The target is ribosomal RNA large subunit methyltransferase J from Bacteriovoracales, or possibly one domain of it, and the binder is a nanobody.

Target sequence: MERLDKLLVDRGLVDTRSKAQQLIEEGVVLVDGIVVSKASLRTDSEDIVVNKKNIYVGRGAHKIEGALEDFQVDPAGMIVADVGASTGGFTEFVLEKGASKVFAIDVGHDQLAPKLREDDRVVNMEGTNIRELDSMNGTCDLAVVDLSFISLKLVLENILALLKDSGEAIVLIKPQFEVGKKNLNKQGVCKDQKVIEDTILDLYRWSNTMNYFIKGFSFCHIKGKTGNQEYFFHYDRKLSTHGITEMDLLNILENGQ

Starting nanobody: DVQLVESGGGLVQAGGSLRLSCAASGFTLGDHNMYWGRQAPGKGREWVSFIDNTRDITAYASSVKGRFTISRDNAKNTLYLQMNNLKPEDTALYYCAKQGQPGNAGPGYSWGQGTQVTVSS

The site on the target centres on strands that carry K101, F103 and the stretch from V122 to M125. A helix contributes R117 and E118, and loops supply D120, T128 and the segment from E132 to M136. Numbering is sequential along each chain and follows no antibody scheme.

All structures here are computer models, and all effects on binding are predicted from them rather than measured. Each variant carries mutations in the template, the best nanobody so far, which at first is the starting sequence.

## Variant 1: N53H

N53H, in CDR2, is predicted to destabilize the complex. The binder's N53 hydrogen-bonds to target K101 and to the backbone of target D120, whereas histidine only rests against D120. The larger ring probably cannot place its polar atoms where the amide does. The template keeps N53.

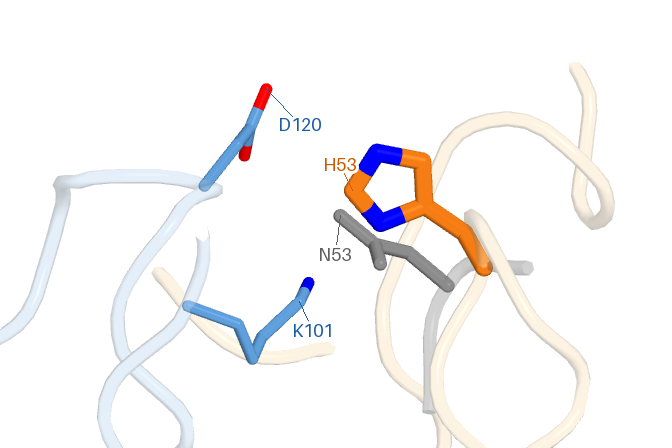
N53H beside target K101 and D120, with the old side chain in gray, the new one in orange and target residues in blue. In every panel, a dashed line is a polar contact in that particular model; the text counts only contacts that most of the models share.

## Variant 2: N33F, A59H, Y109K

With N33F, A59H and Y109K, one in each CDR, predicted affinity falls sharply. In the template, N33 and Y109 hydrogen-bond to the target backbone at V122 and N124, respectively, and the binder's A59 lies against target M136. The variant cannot be placed reliably on the target, so its contacts are unknown and no single mutation can be blamed. All are discarded.

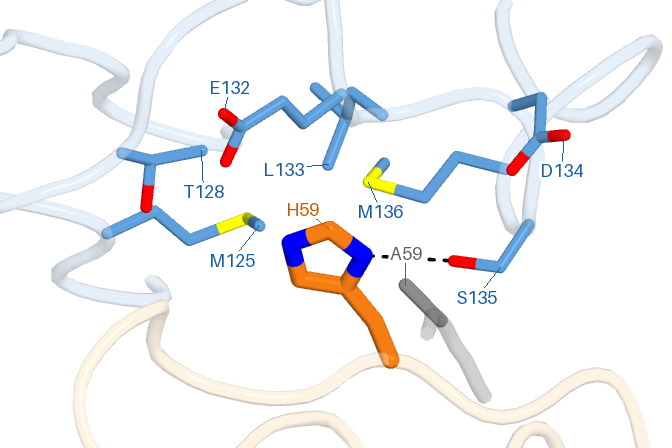
A59H and its target surroundings, including M125, L133, D134 and M136.

## Variant 3: T58I

T58I alone is predicted to be very harmful. This CDR2 threonine only grazes target M136, yet with isoleucine the nanobody has no dependable modelled position. The contacts do not explain the result. Threonine may support the local conformation of the binder, and it stays in the template.

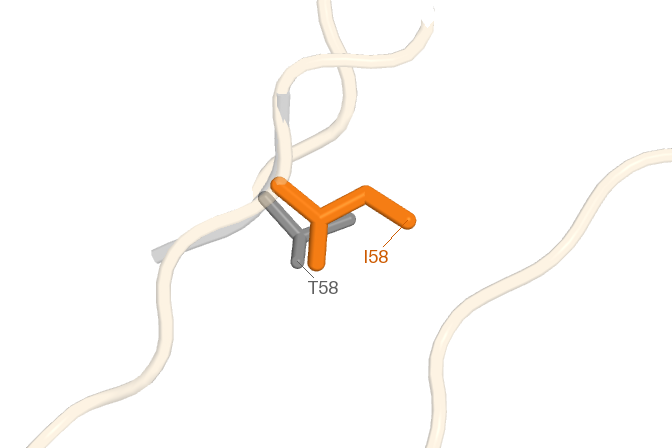
T58I, with no target residue near enough to be drawn.

## Variant 4: T58V, A59I, G106A

A nanobody carrying T58V, A59I and G106A is predicted to bind much more weakly. V58 makes no lasting target contact. I59 reaches target F103 as well as M136, but the binder's F50 loses its packing against both, and against target M125. In CDR3, the backbone hydrogen bond from G106 to target R117 disappears, and A106 merely brushes target E118.

A new bond from the binder's N33 to the backbone of target D120 does not compensate. Isoleucine may crowd F50 off the hydrophobic patch, although the effects cannot be separated. The template is unchanged.

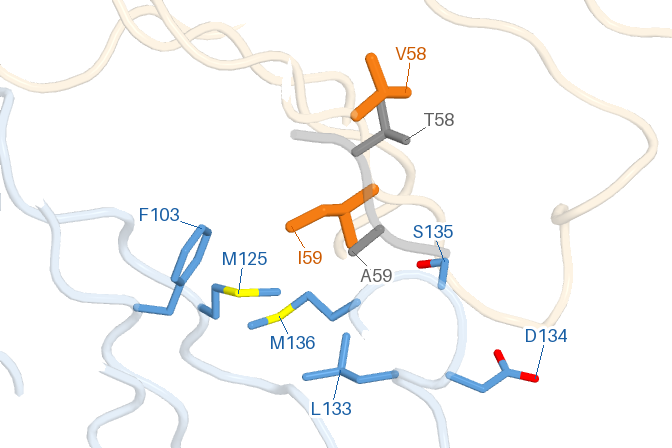
A59I and T58V with target F103, M125 and the loop from L133 to M136.

## Variant 5: F50L, D52Q

Together, F50L and D52Q are predicted to destabilize the complex greatly. In the template's CDR2, F50 covers target F103, V123, M125 and M136, while D52 forms a salt bridge with target K101. Leucine offers less surface and glutamine has no charge, so either could matter, but the variant yields no trustworthy arrangement to inspect. The pair is not carried forward.

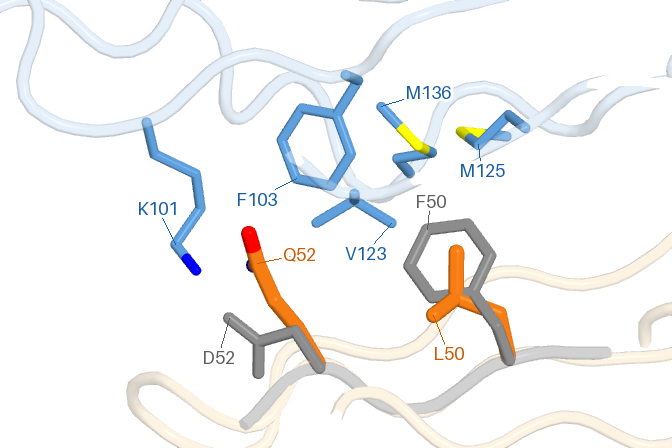
F50L and D52Q laid onto the template's pose, near target K101, F103, V123, M125 and M136.

## Variant 6: D31S, P107D

Predicted affinity rises with D31S in CDR1 and P107D in CDR3. Position 31 has no steady contact before or after. P107 skims target D110 and R117, and D107 skims only R117. The clear gain lies elsewhere in CDR3, where N104 now hydrogen-bonds to target E118.

Replacing proline may let the loop settle differently, and a carboxylate may suit the nearby arginine, but neither mutation is tested alone. Both enter the template.

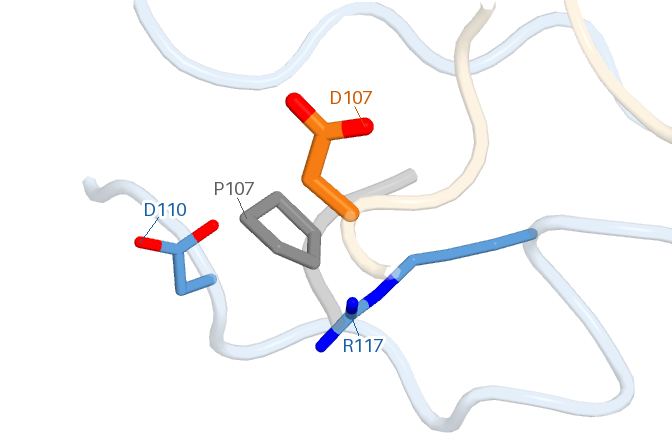
P107D with target D110 and R117.

## Variant 7: D52T, T54S, D107L

The combination of D52T, T54S and D107L has lower predicted affinity than the new template. T52 packs against target K101 and F103 but cannot form the salt bridge. S54, like the threonine it replaces, hardly meets K101, and L107 gives up the light contact with target R117.

The binder's H32 and N33 gain hydrogen bonds to target D120 as N53 loses its own. Its W47 shifts from target T128 to M125, and its F50 leaves target M136. The missing charge pair is a plausible cause among these many changes, and the template stands.

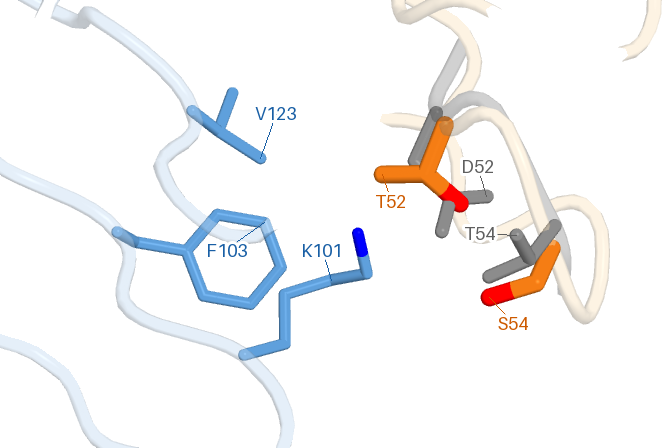
D52T and T54S near target K101, F103 and V123.

## Variant 8: T54E

T54E is predicted to be harmful. Although an acid near target K101 might form a salt bridge, E54 finds no stable partner. The binder's R55 loses its packing against target I79, and its N104 loses the bond to target E118. These indirect losses appear to outweigh new packing of binder Y35 on target V123 and binder W47 on target M125. T54 is retained.

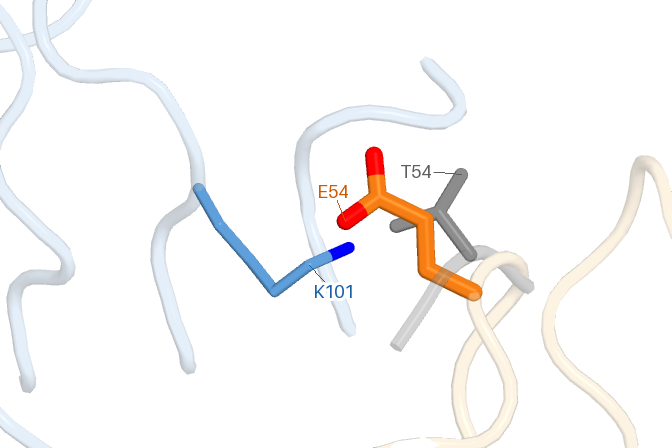
T54E beside target K101.

## Variant 9: N53I

With N53I, predicted affinity falls steeply. Isoleucine has no polar side-chain atoms, so the hydrogen bonds to target K101 and the D120 backbone give way to a glancing contact with D120. The binder's W47 gains contact with target M125, while its N104 again releases target E118. Together with N53H, this suggests that the position needs the hydrogen-bonding geometry of a small amide. Asparagine remains.

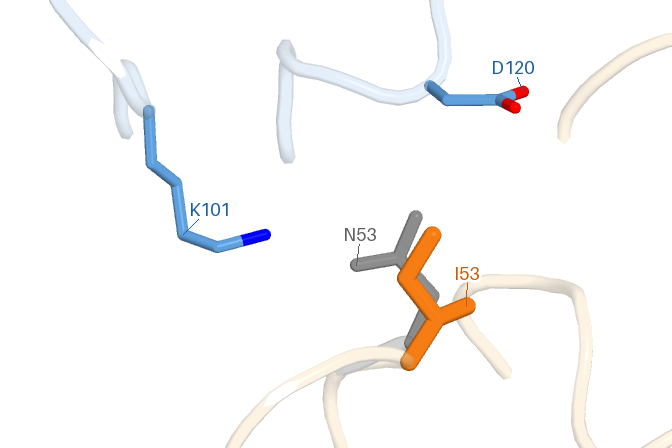
N53I with target K101 and D120.

## Variant 10: D52E

The D52E variant is predicted to bind more weakly. Glutamate preserves the salt bridge to target K101, but its packing moves from that lysine to target F103, and the bond from binder N104 to target E118 is lost. Charge alone thus seems insufficient, and the shorter reach of aspartate probably fits better. The template keeps D52.

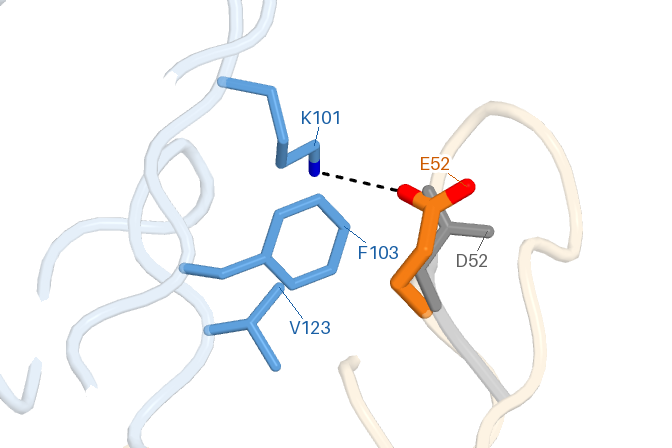
D52E among target K101, F103 and V123.

## Variant 11: D52Q, R55H, A59K

Combining D52Q, R55H and A59K is predicted to be highly harmful. In the template, these CDR2 positions meet target K101, I79 and M136, respectively. The modelling finds no reliable placement for the variant. Removing a salt bridge and putting a long, charged side chain beside methionine are both plausible costs, but their shares are unknown. None of the mutations is kept.

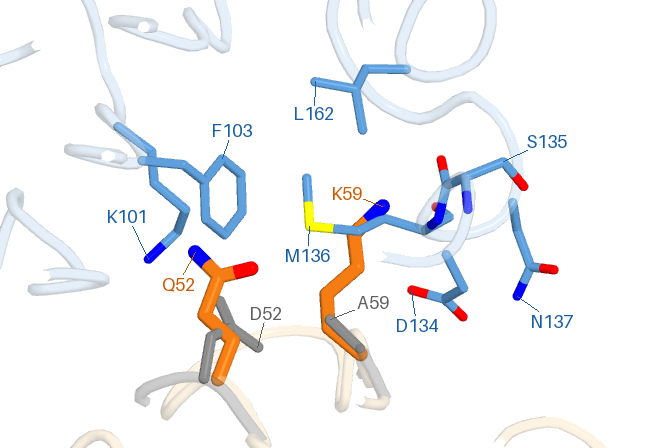
A59K and D52Q laid onto the template's pose, with target residues including K101, F103, D134 and M136.

## Variant 12: R55S, A59I, N104H

Predicted affinity is much lower with R55S, A59I and N104H. S55 no longer reaches target I79, and H104 fails to hold target E118. I59 spreads over target F103, M125 and M136, exactly the residues that the binder's F50 loses.

The same displacement accompanies A59I in variant 4, which suggests that positions 50 and 59 of the binder compete for one surface. A larger side chain can gain contacts simply by taking them from its neighbour. The variant is set aside.

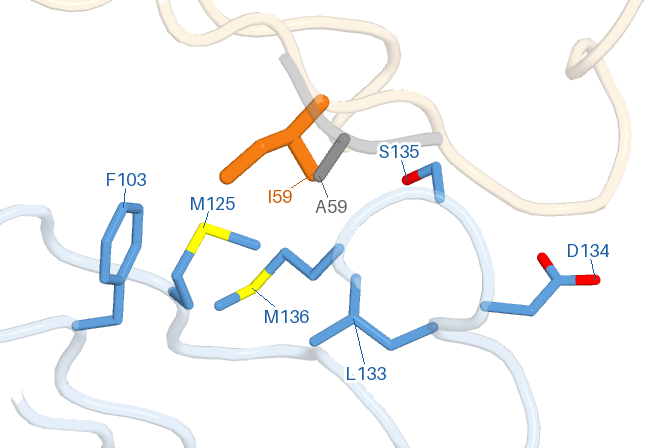
A59I with target F103, M125 and L133 through M136.

## Variant 13: D52S, A59V, G108D

D52S, A59V and G108D are jointly predicted to destabilize the complex severely. They remove the acid paired with target K101, enlarge the side chain against target M136 and replace a CDR3 glycine that lightly touches target R117. With no credible model of the bound variant, the cause stays unresolved. The template does not change.

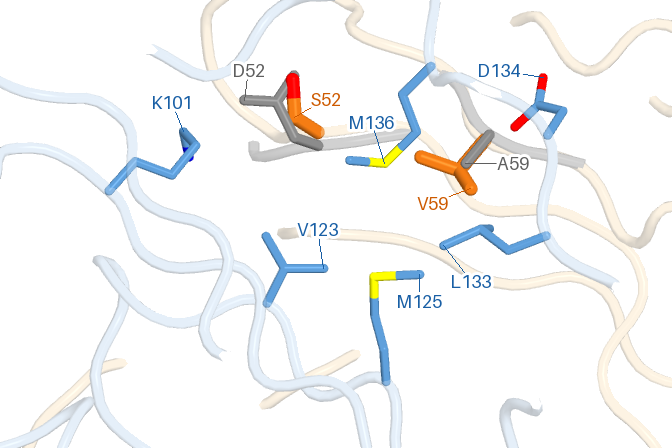
D52S and A59V laid onto the template's pose, with target residues including K101, V123, M125 and M136.

## Variant 14: F50Y, Q101N, Y109F

The nanobody with F50Y, Q101N and Y109F is predicted to bind more tightly. Y50 keeps only target M125 from the hydrophobic patch but adds a hydrogen bond to target T128. The binder's framework residue W47 leaves target T128 and L133 and bonds to the backbone of target E126.

In CDR3, N101 loses a marginal contact with target E118. F109 lacks the tyrosine's hydrogen bonds to target N124 but still packs there, and the binder's Y35 gains packing on the same residue. The benefit of these exchanges cannot be assigned to one mutation, and all three join the template.

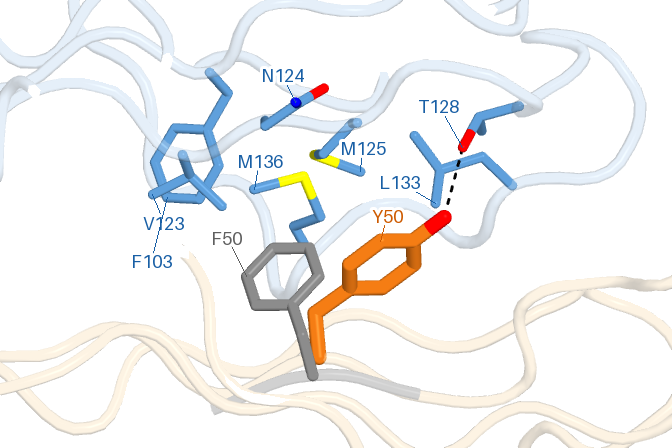
F50Y amid target residues including F103, V123, M125, T128 and M136.

## Variant 15: Y50L

Y50L is predicted to stabilize the complex. Leucine gives up the hydrogen bond to target T128 and packs against target V123 and M125. The binder's W47 trades its bond to target E126 for packing on target M125 and L133, and its T54 gains a hydrogen bond to target K101.

A compact aliphatic side chain may leave tryptophan more room on the hydrophobic surface. Leucine also appears in variant 5, so suspicion there shifts toward D52Q, although the backgrounds differ. L50 enters the template.

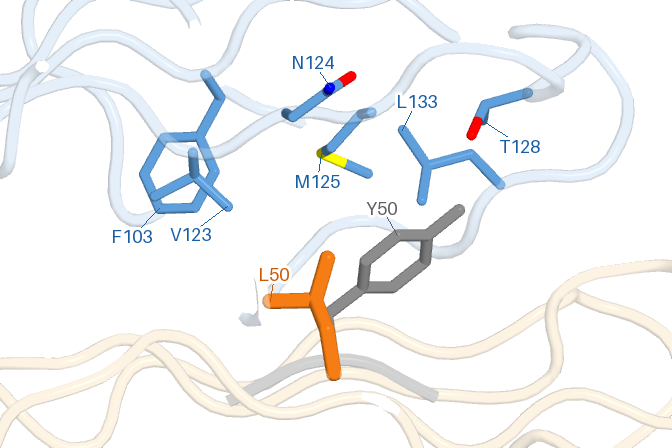
Y50L amid target residues including V123, M125, T128 and L133.

## Variant 16: A59R, D107S

With A59R and D107S, predicted affinity falls a long way. R59 loses alanine's packing against target M136 and only brushes target S135, while S107 stays marginal, near target D110 and R117. The binder's Y60 loses packing and a backbone hydrogen bond to target D134, and its R55 leaves target I79. Arginine may be too bulky to lie beside this target loop, though its effect is not isolated. Neither mutation is kept.

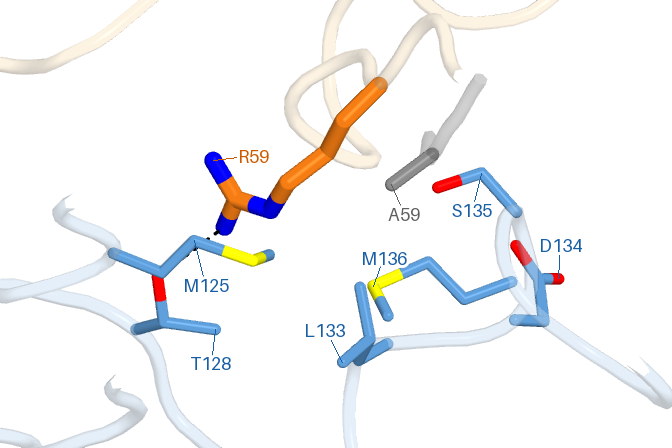
A59R with target M125, T128 and the loop from L133 to M136.

## The final design and what the target favors

The best design is variant 15, which differs from the start by D31S, F50L, Q101N, P107D and Y109F. Its predicted affinity is much higher than that of the starting nanobody, and its interface is modelled with confidence.

Final nanobody: DVQLVESGGGLVQAGGSLRLSCAASGFTLGSHNMYWGRQAPGKGREWVSLIDNTRDITAYASSVKGRFTISRDNAKNTLYLQMNNLKPEDTALYYCAKQGNPGNAGDGFSWGQGTQVTVSS

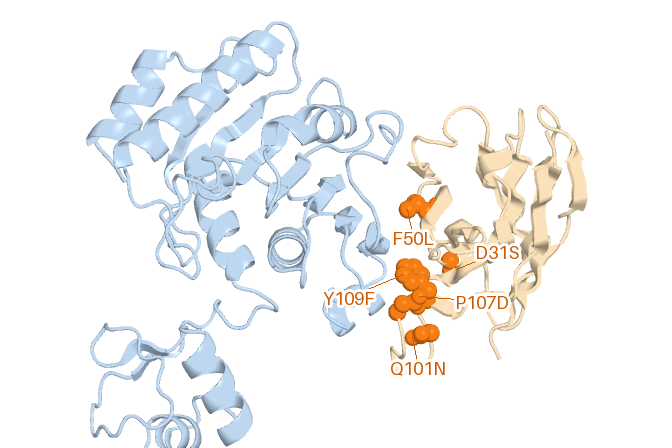
The whole final complex, with the target in pale blue, the binder in pale orange and the side chains that differ from the start as orange spheres.

The predictions favor a binder that satisfies the target's exposed backbone. The nanobody's N33, Y35 and Q99 supply polar side chains to the backbone at target R117, V122 and N124. In the framework, Y60 and S62 pair backbone to backbone with target D134 and E132, and K65 adds a salt bridge to D134. These contacts appear in both the starting and final designs, though none is tested by a lone mutation.

Around target K101, the preference is for short polar side chains: aspartate at binder position 52, asparagine at 53 and threonine at 54. The hydrophobic surface from target V123 and M125 to L133 and M136 is best served by the binder's L50, W47 and small A59. In CDR3, the favored design has N104 hydrogen-bonding to the target helix at P114 and E118, and an aromatic ring at 109 against target N124.

The predictions argue against lengthening or neutralizing the binder's D52, putting a ring or a hydrophobic group at 53, glutamate at 54 or isoleucine at 58. Every variant that enlarges A59 is also predicted to bind far more weakly, always in company with other mutations, so alanine is the safer choice there.